# Editing a minibinder against a NIPSNAP domain-containing protein

The target, a NIPSNAP domain-containing protein: MEMIFDHRTYTVKAGTIKKQFELYEEHGWDVQTRHLGQPIVYAGTEVGNVNTYVHIWAYADITDRARKRASMQADPGWQKYLQVSAEAGYLIAQENKILVSVPFYTPPAEFKVLDDA

The starting 65-residue minibinder: PEWERLARSPANQRFARRVLERAAARPDGLAELIRILAGQVERQAGSRFPDPIDTKILRFLLANR

Computed backbone of the complex, before any changes:
Amino acid sequence: MEMIFDHRTYTVKAGTIKKQFELYEEHGWDVQTRHLGQPIVYAGTEVGNVNTYVHIWAYADITDRARKRASMQADPGWQKYLQVSAEAGYLIAQENKILVSVPFYTPPAEFKVLDDA
Amino acid sequence: PEWERLARSPANQRFARRVLERAAARPDGLAELIRILAGQVERQAGSRFPDPIDTKILRFLLANR
Repeated sequence: MEMIFDHRTYTVKAGTIKKQFELYEEHGWDVQTRHLGQPIVYAGTEVGNVNTYVHIWAYADITDRARKRASMQADPGWQKYLQVSAEAGYLIAQENKILVSVPFYTPPAEFKVLDDA
Repeated sequence: PEWERLARSPANQRFARRVLERAAARPDGLAELIRILAGQVERQAGSRFPDPIDTKILRFLLANR
């Protein structure tokens, strides 16, 4: 039960969401997932504030989060992403929450979409 | 301000206690966590978008250790 989630919401300058995803895919995705594992969610906002996106990372506890994030932040590949992200200037805001799993919820081992759309 | 207000809520007190208990269950575990968080806070100094979560967690741990 004792999982935590780091829920992160990013806002970009209007019209730059695709550019932000391309920049992150090129410089950030591999290094971040190498240190943090696969995120529970990584998604852009399709309806609503379309200049936002959300990603959610699961950890066993706060110590697990602290160790993994420190490992990522020491990686030159991540430092490179932060540099190019700052130079591009697409990101204009960041909001974060720490969530705690509820007793009745177990994350799925594999995320499947129902076929009958 | 908001993290300090939230820190007084019962849910946040339960969360903080569990963090302390899990860290303290290992030799030097709390000291390790504080050192790592302090380093992350220092690394975020001067960031365009500092993540206040690490600072707020660190302050909460120091106040409740």

The target site includes a helix carrying Ile62, Arg65, Ala66 and Gln73, and strands carrying Arg8, Ile92 to Ile98, and Val100. The binder meets it with helices 2, 3 and 4 and the loop before helix 4.

All structures and binding changes here come from computational modelling, not measurement. Each step edits the parent, meaning the best design so far, and is compared with it.

## Ala23→Tyr

Q: Binder Ala23, in helix 2, only grazes target Thr63. How would you describe the impact of Ala23→Tyr on binding?

A: Strongly negative, the model predicts, so the parent stays. The binder can no longer be placed reliably, perhaps because this spot lacks room for a ring.

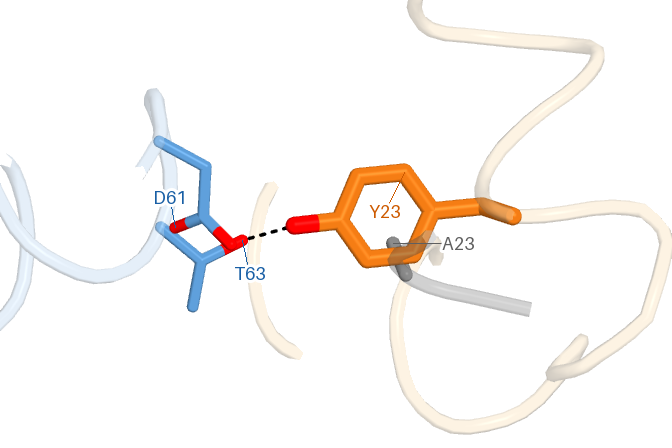
Ala23→Tyr beside target Asp61 and Thr63, with the old side chain gray, the new one orange and target residues blue. Each close-up shows one of several predicted models, with close polar atoms joined by dashes; only those that persist from model to model count as bonds in the text.

## Leu33→Tyr

Q: Binder Leu33, in helix 3, rests against target Ile62. Would dropping Leu33→Tyr mean missing a better binder?

A: No, drop it; predicted binding declines sharply. No dependable bound structure emerges, and tyrosine may be too bulky here.

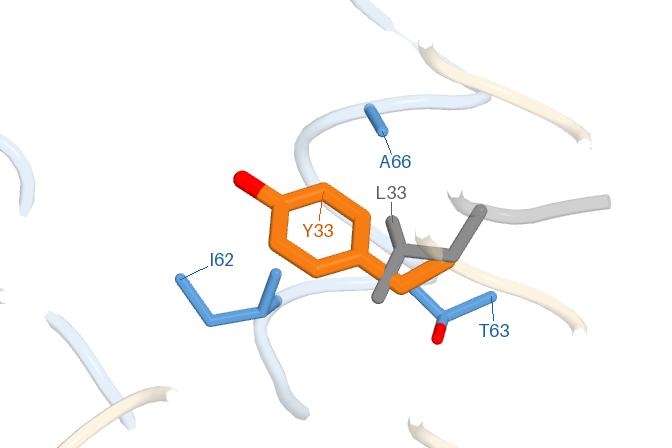
Leu33→Tyr with target Ile62, Thr63 and Ala66.

## Leu33→Met and Arg43→Asn

Q: In binder helix 3, Leu33 meets target Ile62 and Arg43 meets target Gln73. Does Leu33→Met with Arg43→Asn hurt binding?

A: Yes, predicted binding suffers badly, and both edits are discarded. The modelled complex is too uncertain to explain why, and neither edit can be blamed alone.

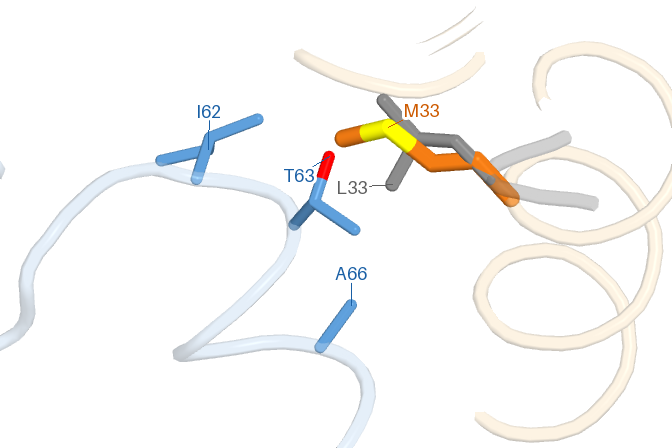
Leu33→Met with target Ile62, Thr63 and Ala66.

## Arg43→Leu and Ile57→Leu

Q: Binder Arg43 lies against target Gln73, and binder Ile57, in helix 4, against target Ile62. True or false: Arg43→Leu with Ile57→Leu makes a weaker binder.

A: False; it is predicted to bind more strongly and becomes the parent. Each leucine keeps its predecessor's partner, so contacts do not explain the gain. Leucine's preference for helices may contribute, but the credit belongs to the pair.

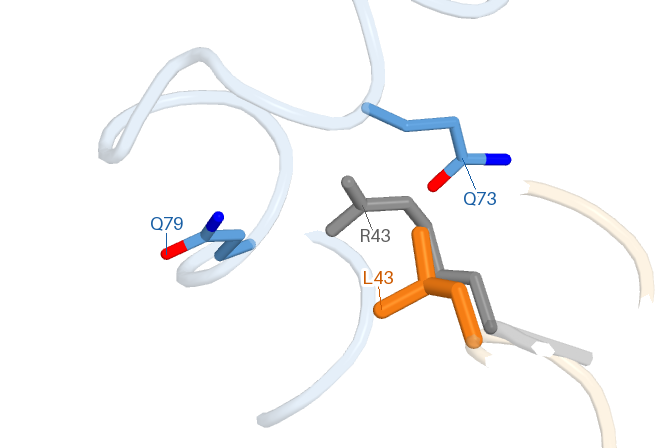
Arg43→Leu with target Gln73 and Gln79.

## Lys56→Phe

Q: Binder Lys56, in helix 4, has no lasting contact with the target. Rate Lys56→Phe: helps, hurts, or neutral?

A: It helps greatly in the prediction and joins the parent. Phenylalanine makes no lasting target contact either, so the effect may be indirect, perhaps through firmer packing between the binder's own helices.

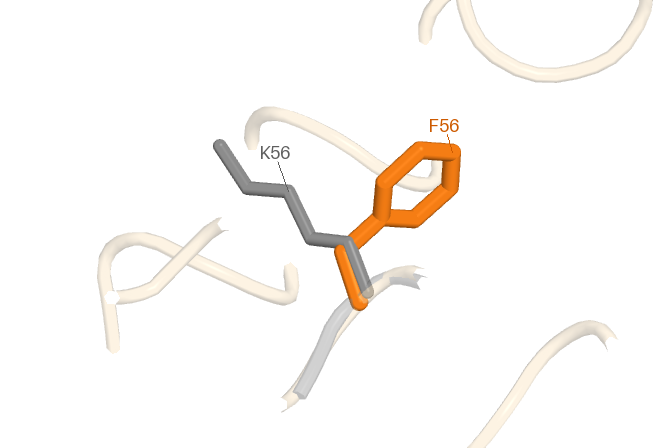
Lys56→Phe, with no target residue near enough to draw.

## Gln40→Arg and Phe49→Tyr

Q: Binder Gln40, in helix 3, touches target Ala70 and Gln73, while loop residue Phe49 lies along target Leu91 to Gln94. What is the impact of Gln40→Arg with Phe49→Tyr?

A: Negative, by the model's estimate, so neither is kept. Tyr49 hydrogen-bonds to the backbone of target Leu91 and Ile92 but stops packing against Leu91. Arg40 touches target Arg69 and Ala70 and hydrogen-bonds to the Arg69 backbone, bringing positive charges together. Binder Asp51 also loses its salt bridge to target Arg8. These costs may outweigh the new bonds.

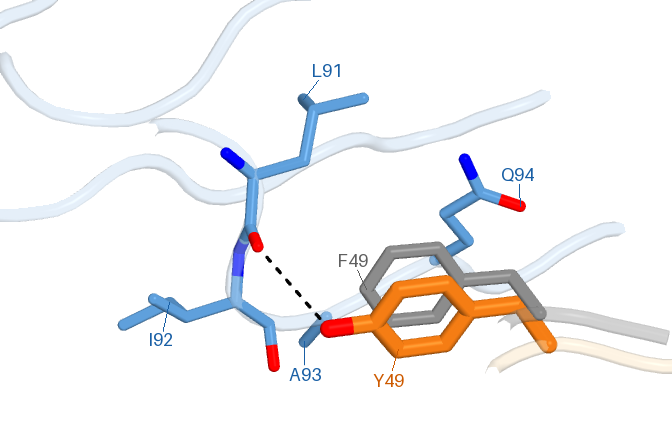
Phe49→Tyr with target Leu91, Ile92, Ala93 and Gln94.

## Gln44→Met

Q: Binder Gln44, in helix 3, has no regular target partner. Would skipping Gln44→Met mean missing a better binder?

A: No, it is expected to bind about the same, and the parent stands. Methionine just brushes target Gln73, probably burying too little surface to matter.

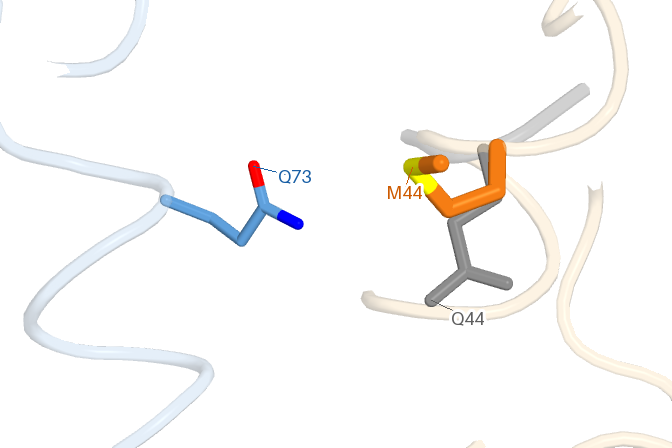
Gln44→Met with target Gln73.

## Phe15→Ile and Leu33→Ile

Q: Binder Phe15, in helix 2, covers target Ile62, Ile98 and Val100, and binder Leu33 also meets Ile62. Does Phe15→Ile with Leu33→Ile hurt binding?

A: Yes, the predicted loss is large, and the pair is dropped. No trustworthy placement remains. Both replacements are hydrophobic, so shape probably matters, though their separate effects are unknown.

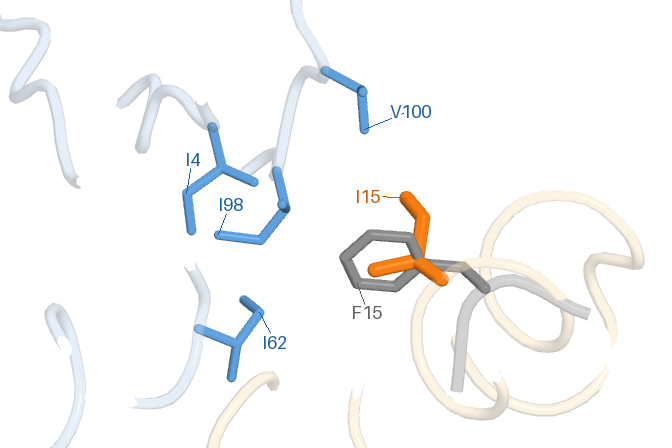
Phe15→Ile with target Ile4, Ile62, Ile98 and Val100.

## Arg22→Glu

Q: Binder Arg22, in helix 2, touches target Met1 and forms a salt bridge with target Asp61. True or false: Arg22→Glu weakens binding.

A: False; computed binding barely shifts, and the parent stays. Glutamate loses Asp61 but still touches Met1 and hydrogen-bonds to its backbone, suggesting that the bridge is replaceable.

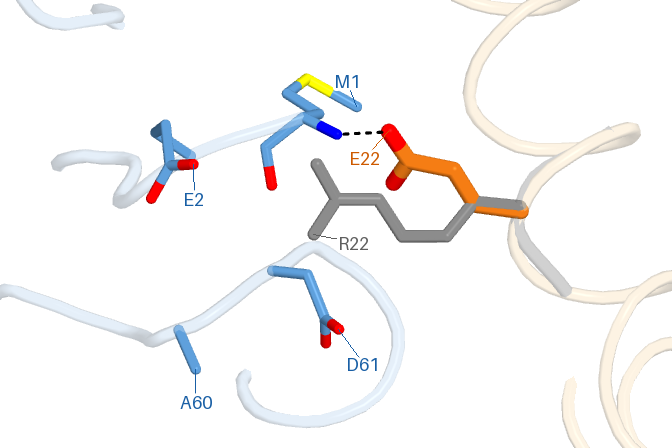
Arg22→Glu with target Met1, Glu2, Ala60 and Asp61.

## Phe49→Asn

Q: Binder Phe49 spans target Leu91, Ile92, Ala93 and Gln94. Is Phe49→Asn helpful, harmful or neutral?

A: Harmful in the prediction, so phenylalanine stays. Asparagine reaches only Ala93 and Gln94, and binder Arg48 loses its hydrogen bond to the target's Leu91 backbone. The ring probably both covers nonpolar surface and positions the binder's loop.

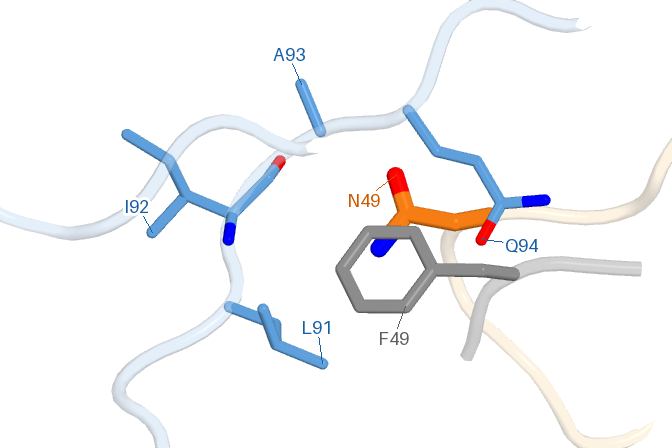
Phe49→Asn with target Leu91, Ile92, Ala93 and Gln94.

## Leu33→Lys

Q: Binder Leu33 leans on target Ile62. How would Leu33→Lys affect binding?

A: Very negatively, the model says, and the edit is discarded. No reliable arrangement is found. Burying a charge against isoleucine is a plausible cost.

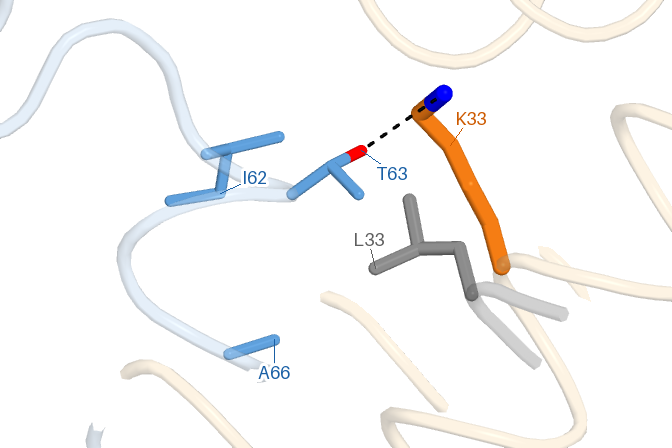
Leu33→Lys with target Ile62, Thr63 and Ala66.

## Arg26→Gln

Q: Binder Arg26, in a loop, sits near the likewise positive target Arg67. Would leaving out Arg26→Gln forfeit a better binder?

A: No, predicted binding is similar, so the parent remains. Glutamine removes the charge pairing and finds no steady partner. Any repulsion is probably mild, perhaps screened by water.

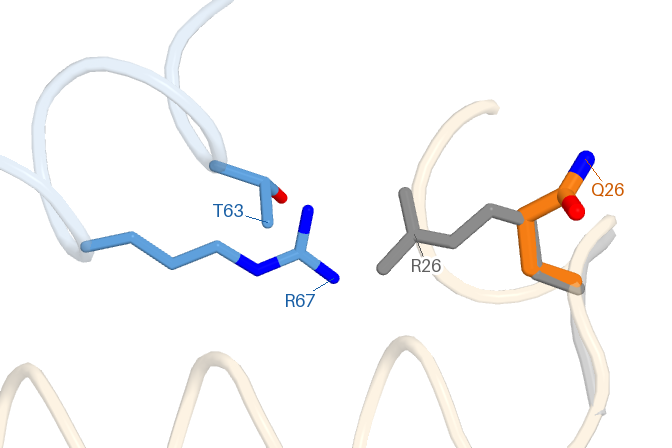
Arg26→Gln with target Thr63 and Arg67.

## Glu32→Asp

Q: Binder Glu32, in helix 3, forms a salt bridge with target Arg67. Does Glu32→Asp hurt binding?

A: No, modelled binding is essentially unchanged, and the parent holds. The shorter aspartate loses the bridge, while binder Arg26 no longer sits near Arg67. These changes may cancel, or both may be minor.

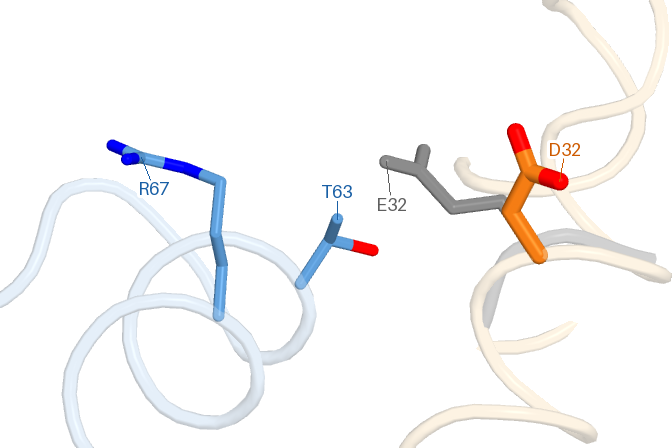
Glu32→Asp with target Thr63 and Arg67.

## Arg22→Gln

Q: Binder Arg22 contacts target Met1 and pairs its charge with target Asp61. True or false: Arg22→Gln makes a weaker binder.

A: False; predicted binding hardly moves, and arginine stays. Glutamine touches and hydrogen-bonds to Asp61. As with glutamate, a positive charge seems unnecessary here.

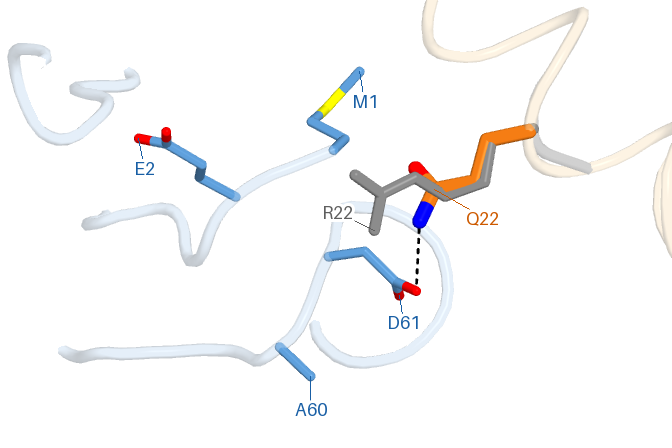
Arg22→Gln with target Met1, Glu2, Ala60 and Asp61.

## Arg22→Met and Leu33→Tyr

Q: Binder Arg22 meets target Met1 and Asp61, and binder Leu33 meets target Ile62. Rate Arg22→Met with Leu33→Tyr: helps, hurts, or neutral?

A: The pair hurts predicted binding severely and is dropped. Met22 touches target Met1, Asp61 and Thr63 without a salt bridge, and Tyr33 touches target Ile62, Thr63 and Ala66. Binder Arg26 and Ile36 both part from target Arg67. Tyrosine, damaging alone in an earlier parent, is the likelier cause and may wedge helix 3 outward.

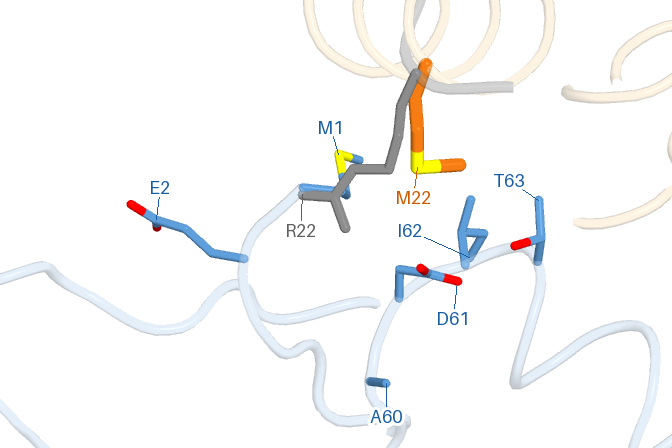
Arg22→Met with target Met1, Glu2 and Ala60 to Thr63.

## Leu37→Lys

Q: Binder Leu37, in helix 3, makes glancing contact with target Ala66. How would you describe the impact of Leu37→Lys?

A: Negligible in the prediction, so leucine stays. Lysine comes near the positive target Arg65, and binder Asp51 loses its bridge to target Arg8. Binder Gln40 trades contact with target Ala70 for a hydrogen bond to the Ala66 backbone, which may compensate.

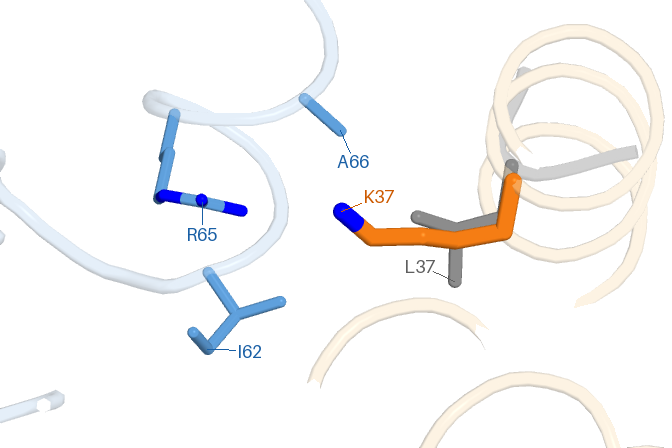
Leu37→Lys with target Ile62, Arg65 and Ala66.

## The resulting design

The best design carries Arg43→Leu, Lys56→Phe and Ile57→Leu, and is predicted to bind far better than the start.

Its sequence: PEWERLARSPANQRFARRVLERAAARPDGLAELIRILAGQVELQAGSRFPDPIDTFLLRFLLANR

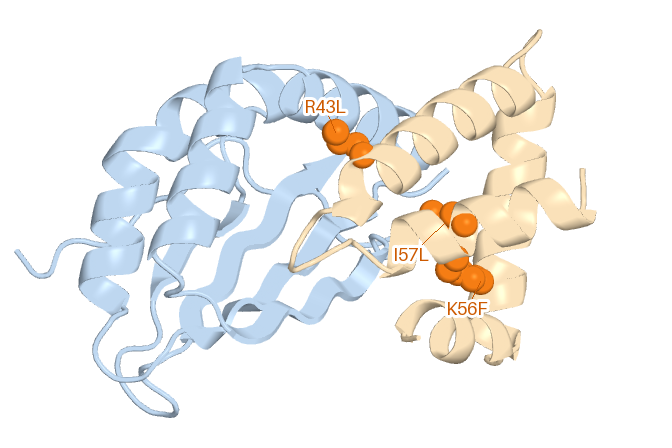
The final complex, with the target pale blue, the binder pale orange and the changed side chains as orange spheres.

## What this target wants

The predictions favor well-fitted hydrophobic side chains around target Ile62, supplied by binder Phe15, Val19, Leu33 and Leu57, and a phenylalanine at binder position 49 along target Leu91 to Gln94. They also favor leucines at binder positions 43 and 57, tested together, and especially phenylalanine at 56, despite its lack of steady target contact.

Binder Asp51 and Asp54 pair with target Arg65, Asp51 also with Arg8, and binder Ile53 lies along target Asn96 to Ile98. These positions go unedited, so their importance is untested. The charge contacts at binder positions 22, 26 and 32 appear individually dispensable.

The predictions argue against tyrosine at binder position 23, tyrosine or lysine at 33, paired isoleucines at 15 and 33, and asparagine at 49. They also disfavor Met33 with Asn43, and Arg40 with Tyr49. Overall, they favor preserving the nonpolar fit over adding polar contacts.